# Mutations in a nanobody directed at a FeoC domain protein

The target was the transcriptional regulator HTH-type FeoC domain-containing protein from Psychromonas.

Target sequence: MILKSIYEYLQQAGRVEESALLKHFHLRQAGLDALIAPLMRSGKVQKSVHQRGEQLPPIIYYSTTDKQQIPALTIV

Starting nanobody, numbered sequentially along the chain: QVQLQESGGGLVQAGGSLRLSCAASGTTSSLVYMGWYRQAPGKERELVAGIFSNGGTNYADSVKSRFTISRDNAKNTVYLQMNSLKPEDTAVYYCAADSEDDIDDDYWGQGTQVTVSS

A model of the two together, with the target as the first chain:
């Protein structure tokens, strides 16, 4: 239910910021960490980190691992 | 292969308290979440409270500060302490669980009726 809902949300939304997941699912950090860990262990979800410079905290994003594939090209 | 057994429902006057229990049995080592959902007649099932394998919790805003979820890991049992009950808390309460082994499968109890009279 919650695990499936997070996975499906990422499938639909693409790359999603960690703060947006917390807000969308009404989760605190500890809850998201507990749910994301098994999704990452199973290879369904990946974490991306965007460094914003030396003095700013990084932005954490999540996506499904199938989003690493190059999209099919549209033939023109 | 997880079974959930709920208990503790019943009739109580407004302002009263109840404690719900949900015992999990079977292959419980892969459970990452256990929680309580409720459904009133004519309404959709909604989250009440949940507890994660790392001890984190979440609550619906409508029950925050009145309800407390806890877990006894030795017994694979979660508890929902419901204080200051209101007539709008009347619903069938369901225990539910998520397993990391198969994210497509949900585990649900049979439900227990909670009725709060004015």
């Amino acid at each position: 239910m919650i695990l499936k809902s997070i996975y499906e949300y990422l499938q639909q939304a693409g790359r999603v910021e960690e703060s947006a997941l917390l807000k969308h699912f009404h989760l605190r950090q500890a809850g998201l960490d507990a749910l994301i860990a098994p999704l990452m262990r199973s290879g369904k979800v990946q974490k991306s980190v965007h460094q914003r410079g030396e003095q700013l905290p990084p932005i954490i994003y999540y996506s499904t691992t199938d989003k690493q594939q190059i999209p099919a090209l549209t033939i023109v | 292969q997880v079974q959930l057994q709920e208990s503790g429902g019943g009739l109580v006057q407004a302002g009263g308290s109840l404690r719900l229990s949900c015992a999990a049995s079977g292959t419980t080592s892969s459970l990452v979440y256990m929680g309580w959902y409720r459904q009133a007649p004519g309404k959709e099932r909604e989250l009440v409270a949940g507890i994660f394998s790392n001890g984190g919790t979440n609550y619906a805003d409508s029950v925050k500060s009145r309800f407390t979820i806890s877990r006894d890991n030795a017994k694979n049992t979660v508890y929902l302490q419901m204080n200051s009950l209101k007539p709008e808390d009347t619903a069938v309460y369901y225990c539910a669980a998520d397993s990391e082994d198969d994210i497509d499968d949900d585990y649900w109890g049979q439900g227990t009726q909670v009725t709060v009279s004015s």

Nothing was measured in the laboratory, and every structure and change in binding described here is a computed prediction.

1. The mutant carrying T28I, G56V, D98E and S99D had a far lower predicted affinity than the starting design, which remained the incumbent. No reliable binding pose emerged. Of the replaced nanobody residues, only Asp98 in CDR3 had made substantial contacts, hydrogen-bonding to the backbone of target Met1, Ile2 and Leu3. Glutamate keeps the charge but reaches farther, which may have spoiled that geometry, although the other mutations could have contributed.

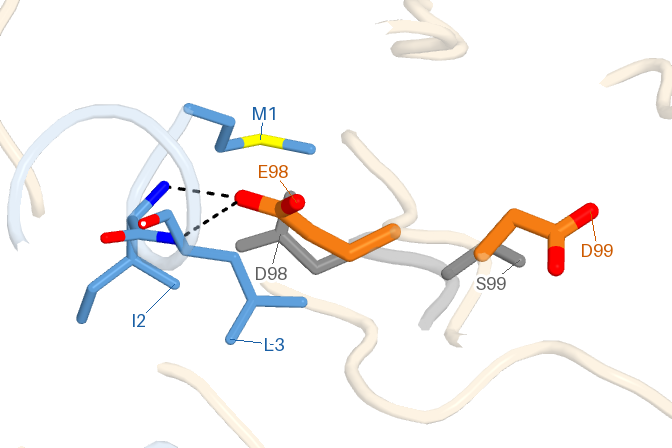
D98E and S99D beside target Met1, Ile2 and Leu3, with old side chains in gray, new ones in orange and target residues in blue. Throughout, dashed lines are the polar contacts of just the one model drawn; the text follows the consensus of the predictions, so the two can differ.

2. Combining V32Y, Y33L, F52I and D98L was predicted to impair binding severely, and the complex could not be modelled with confidence. In CDR1, Val32 had rested on target Leu3, and Tyr33 on Met1 and Ile2. Phe52 in CDR2 had covered target Leu27, Gly31, Ala34 and Leu35. These hydrophobic contacts were all altered just as position 98 lost its hydrogen-bonding group, so no single cause could be assigned.

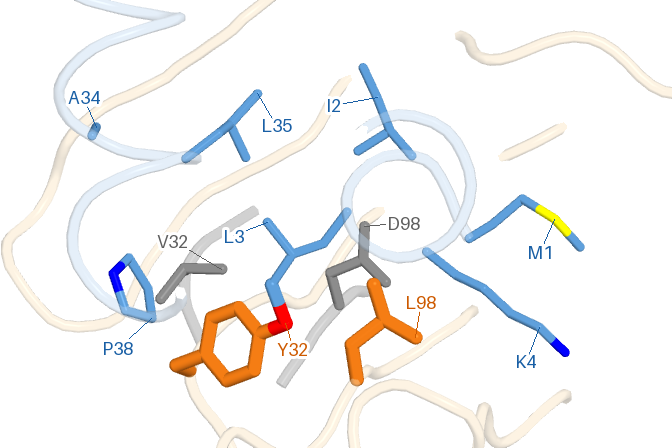
D98L and V32Y with target Met1 to Lys4, Ala34, Leu35 and Pro38.

3. The single CDR3 mutation D106P lowered predicted affinity. Asp106 had both lain against target Met1 and hydrogen-bonded to its backbone, whereas proline kept only the packing. The lost bond was a plausible cost in this setting, and a new contact between nanobody Phe52 and target Ile2 apparently did not repay it. The incumbent stood.

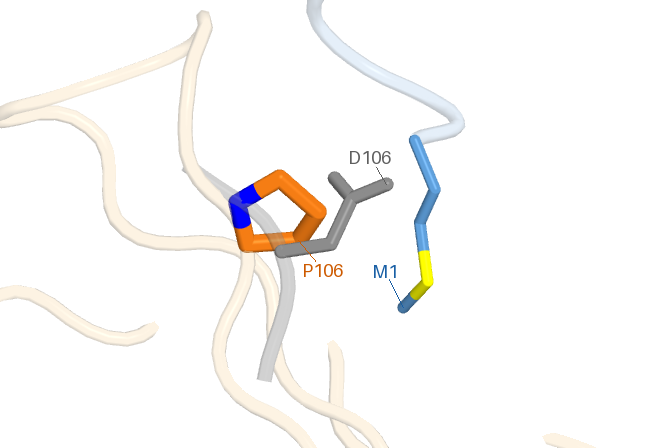
D106P next to target Met1.

4. With V32I, Y33F, F52W and D98N, predicted affinity fell far below the incumbent's, and no dependable pose was found. Each mutation was chemically conservative, but isoleucine and tryptophan added bulk where the nanobody had already met the target. Asparagine resembles aspartate in size but lacks its charge and trades an acceptor oxygen for a donor group. Either crowding or weaker backbone recognition might have been responsible.

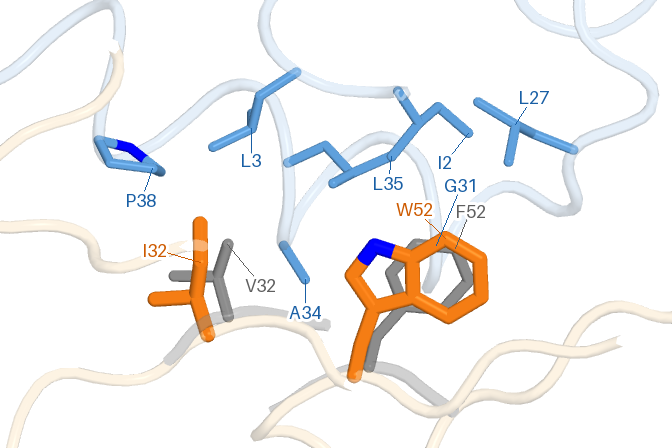
F52W and V32I with target Ile2, Leu3, Leu27, Gly31, Ala34, Leu35 and Pro38.

5. Y33F, T57S, N58D and E100N together left predicted affinity about the same, and were not carried forward. Phe33 preserved the packing on target Met1 and Ile2, while position 57 still only grazed Arg28. Asp58 settled against target Leu27 and Arg28 and bonded to the latter's backbone. In CDR3, Asn100 exchanged the glutamate's salt bridge with target Arg41 for a hydrogen bond and gave up its contact with Pro38. Nanobody Val32 also reached target Ala34 and Leu35, and Asp104 paired with target Lys4. Gains and losses may have cancelled.

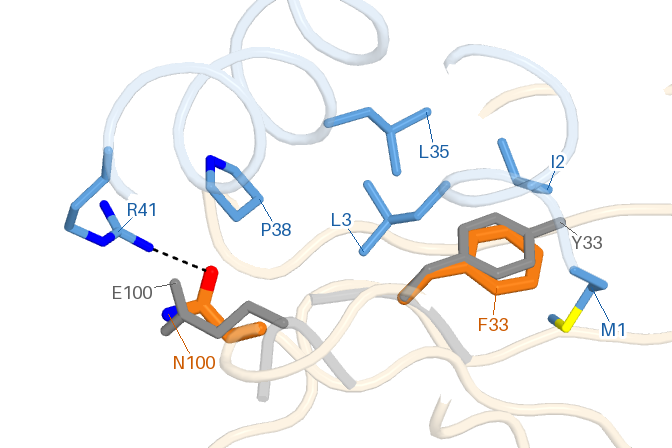
Y33F and E100N with target Met1, Ile2, Leu3, Leu35, Pro38 and Arg41.

6. The set V32A, G56N, D98Q and D104E was predicted to impair binding greatly. Gly56 and Asp104 had only brushed target Ala30 and Lys4, respectively, whereas Val32 and Asp98 had both pressed against Leu3. A longer, neutral glutamine seemed a poor substitute for Asp98 at the target backbone, but without a credible pose this remained an inference.

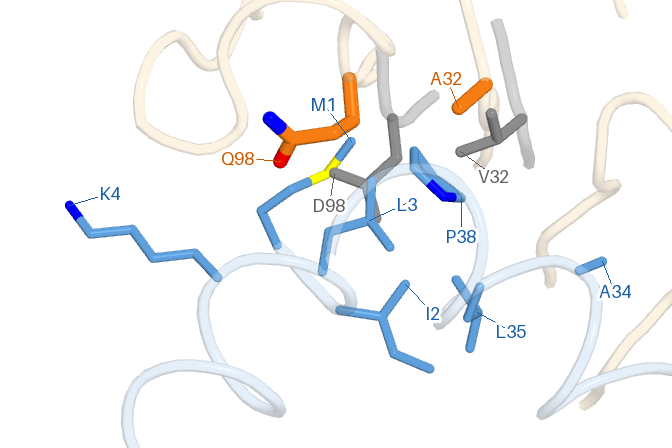
D98Q and V32A with target Met1 to Lys4, Ala34, Leu35 and Pro38.

7. D104N alone made no appreciable difference to predicted affinity, so the incumbent was retained. Aspartate and asparagine alike made only glancing contact with target Lys4. The charge at this CDR3 position appeared to contribute little in the starting design.

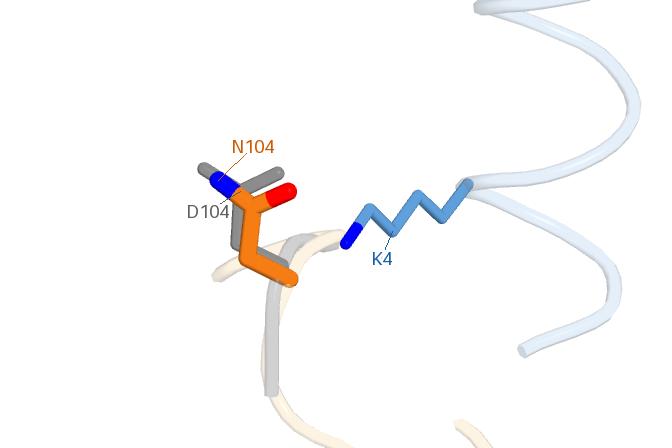
D104N beside target Lys4.

8. Predicted affinity was far lower for the mutant bearing T57V, D98G, I103L and D104T, which had no convincing pose. Positions 57 and 104 had been peripheral, but Ile103 in CDR3 had nestled among target Leu3, Tyr7, Leu39 and Lys44. Leucine branches differently and might have fitted less well. The more drastic change was glycine at 98, which left no side chain to engage the target backbone.

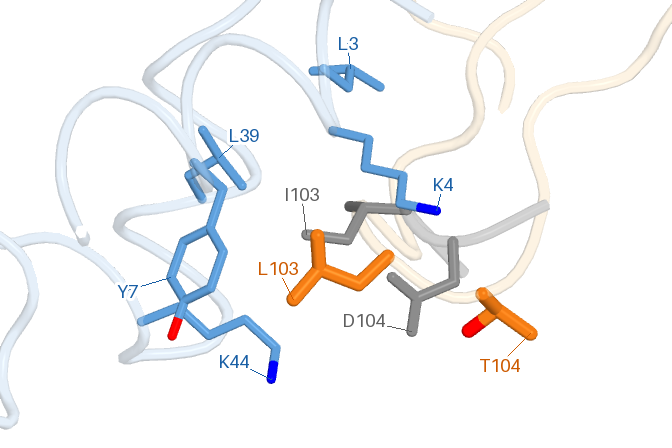
I103L and D104T with target Leu3, Lys4, Tyr7, Leu39 and Lys44.

9. T28I, G56A, N58Q and D106P were jointly predicted to improve binding, and this mutant became the incumbent. In CDR2, the added methyl group of Ala56 turned a marginal contact with target Ala30 into real packing. Gln58 only skimmed target Ile2 and Leu27, and Ile28 made no stable contact. Elsewhere, nanobody Val32 met target Pro38, and Asp104 formed a salt bridge with target Lys4. Pro106 again packed on target Met1 without a hydrogen bond. Since D106P alone had been unfavorable, its companions presumably offset or altered its effect, though none could be credited individually.

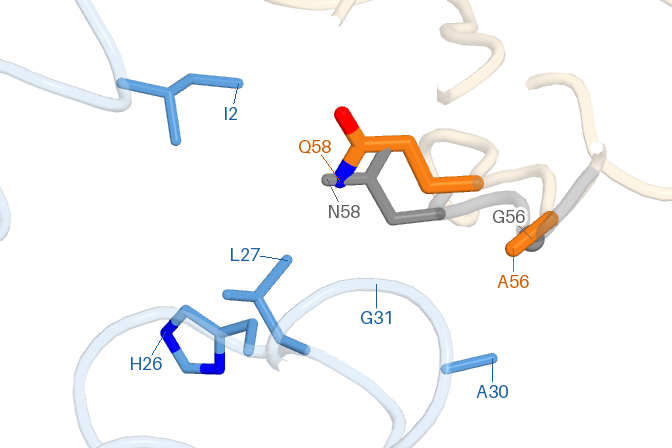
N58Q and G56A with target Ile2, His26, Leu27, Ala30 and Gly31.

10. Adding S99D left predicted affinity essentially unchanged, and the incumbent stayed. This CDR3 position scarcely reached target Leu3 with either side chain, so the new charge had no evident partner. Nanobody Val32 lost its contact with target Pro38 at no clear cost.

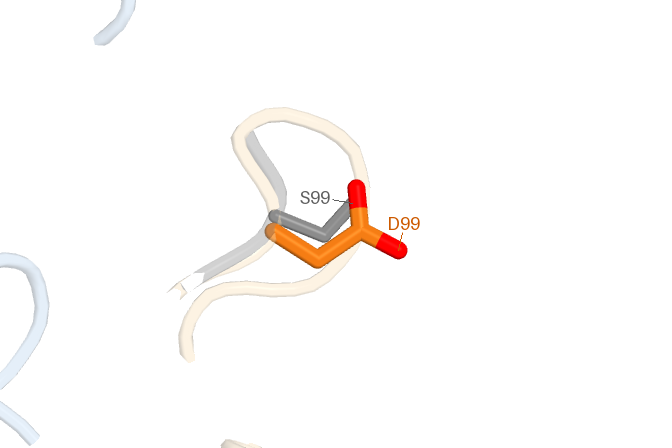
S99D, with no target residue near enough to be drawn.

11. The mutations Q58R, D98G, I103H and D104G were predicted to impair binding heavily, and gave no trustworthy pose. The glycines removed the side chains that had bonded to the target's Met1 to Leu3 backbone and paired with its Lys4. Histidine brought polarity to the largely hydrophobic site of Ile103, and Arg58 added positive charge near a target loop containing Arg28. Any of these could have been harmful.

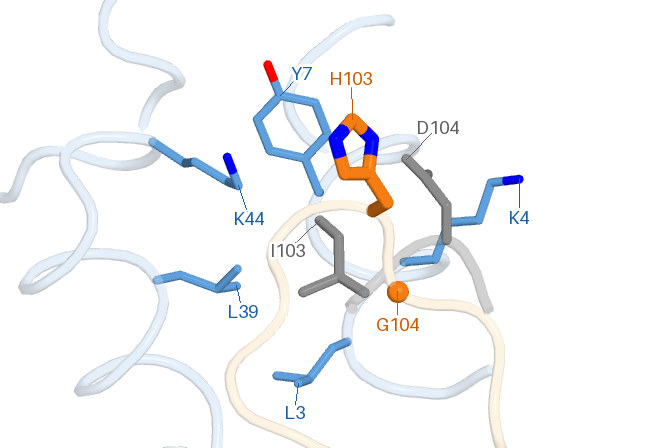
I103H and D104G, overlaid on the incumbent's pose, with target Leu3, Lys4, Tyr7, Leu39 and Lys44.

12. Predicted affinity was higher with Y33F alone, and the mutation was carried into a new incumbent. The ring still lay against target Met1 and Ile2, nonpolar neighbors that probably offered little to the tyrosine hydroxyl. Nanobody Gln58 also gained packing on target Leu27 and a hydrogen bond to the backbone of His26, so part of the benefit may have been indirect. In mutant 5, other mutations or the different background could have masked the effect.

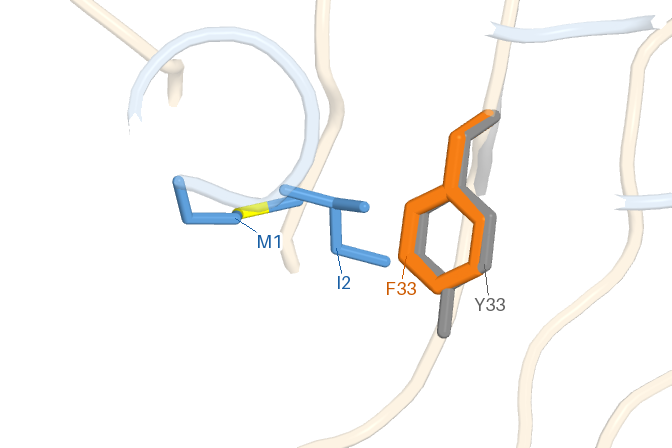
Y33F beside target Met1 and Ile2.

13. The combination L31F, V32A, M34T and S99D was predicted to improve binding and replaced the incumbent. Ala32 kept the contact with target Leu3 but not with Pro38, and nanobody Phe52 regained packing on target Leu27. CDR1 positions 31 and 34 had no persistent target contact before or after, and Asp99 remained peripheral. The contacts did not clearly explain the gain, which might have reflected a change in how CDR1 was supported.

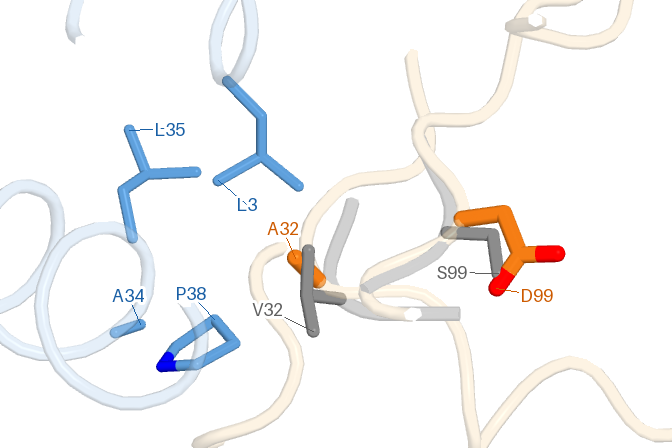
V32A and S99D with target Leu3, Ala34, Leu35 and Pro38.

14. Introducing F33Y, Q58L, A96T and D98Q made predicted affinity much lower, with no reliable pose. Leucine could not reproduce the side-chain hydrogen bonding available to Gln58, which by then engaged the backbone of target His26 and Arg28. Around target Met1, the mutant restored the hydroxyl at 33, enlarged Ala96 in CDR3 and replaced Asp98. The shares of these changes in the loss could not be separated.

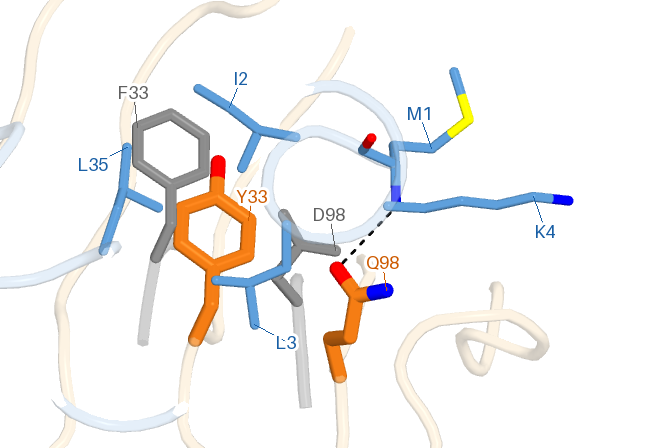
D98Q and F33Y with target Met1 to Lys4 and Leu35.

15. A96L, D98A, D99F and D104S, all in CDR3, were predicted to impair binding drastically, and the pose was again unresolved. Leucine may have crowded target Met1, against which the small Ala96 had fitted. The other mutations stripped acidic groups from the loop, including the one bonded to the target backbone and the one paired with target Lys4.

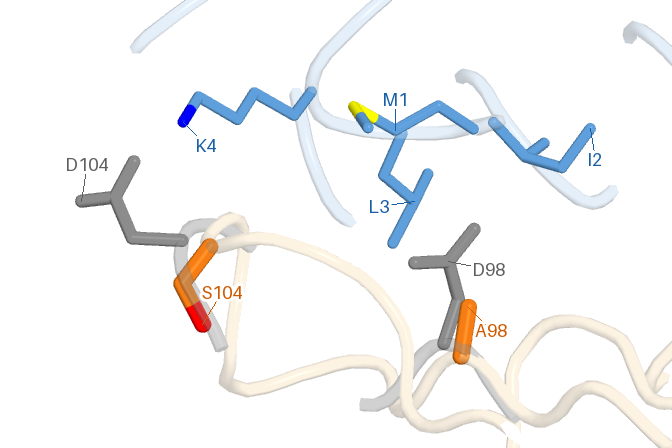
D98A and D104S with target Met1, Ile2, Leu3 and Lys4.

16. D98F by itself gave a far lower predicted affinity and no confident pose, isolating a position that had previously changed only in company. Target Ile2 and Leu3 begin a helix, where backbone NH groups lack partners within the helix and a short carboxylate is well suited to cap them. A bulky phenyl ring cannot do so. Loss of such a cap would also fit the steep declines with glutamate, asparagine, glutamine, leucine, alanine and glycine, although those mutants carried other changes.

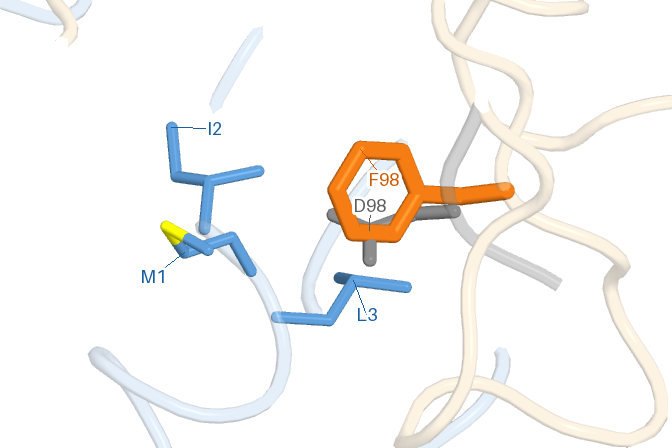
D98F beside target Met1, Ile2 and Leu3.

17. The lone mutation F52T was predicted to impair binding greatly, although a pose was still obtained. Threonine touched target Gly31, Ala34 and Leu35 but no longer reached Leu27. Nanobody Gln58 shifted a backbone hydrogen bond from target His26 to Phe25, and nanobody Phe33 gained contact with target Leu35. A small, polar side chain probably covered this hydrophobic surface too poorly for such adjustments to compensate.

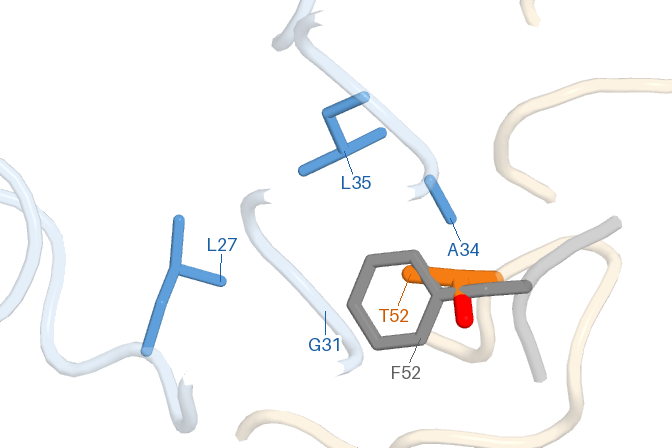
F52T with target Leu27, Gly31, Ala34 and Leu35.

The best design overall was mutant 13, which carried T28I, L31F, V32A, Y33F, M34T, G56A, N58Q, S99D and D106P. Its predicted affinity was far higher than that of the starting nanobody, and its modelled interface was of moderate confidence.

Final sequence: QVQLQESGGGLVQAGGSLRLSCAASGTISSFAFTGWYRQAPGKERELVAGIFSNGATQYADSVKSRFTISRDNAKNTVYLQMNSLKPEDTAVYYCAADDEDDIDDPYWGQGTQVTVSS

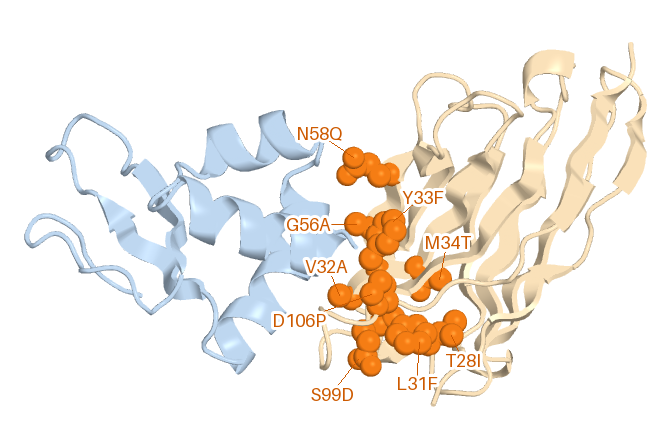
The whole final complex, with the target in pale blue, the nanobody in pale orange and side chains that differ from the start as orange spheres.

The predictions favored, above all, an aspartate at nanobody position 98 to meet the backbone of target Met1, Ile2 and Leu3. Mainly nonpolar groups surrounded this anchor: Phe33, Ala96, Pro106 and the framework residues Tyr37 and Trp108 lay against target Met1, and Ala32 against Leu3. Phenylalanine was preferred to tyrosine at 33, whereas proline at 106 was accepted only alongside other mutations.

A second patch, formed by target Leu27, Gly31, Ala34 and Leu35, favored the broad hydrophobic ring of Phe52. Beside it, the best design placed a small Ala56 on target Ala30 and used the amides of Asn54 and Gln58 to bond to the target backbone. Ile103 supplied aliphatic packing among target Leu3, Tyr7 and Leu39. The individual value of these supporting residues was not isolated. Glu100 and Asp104 complemented target Arg41 and Lys4, but each could be neutralized in an early mutant with little net change.

The changes to avoid, on these predictions, were replacing Asp98, since every mutant that did so fared far worse, and reducing Phe52 to a small polar residue.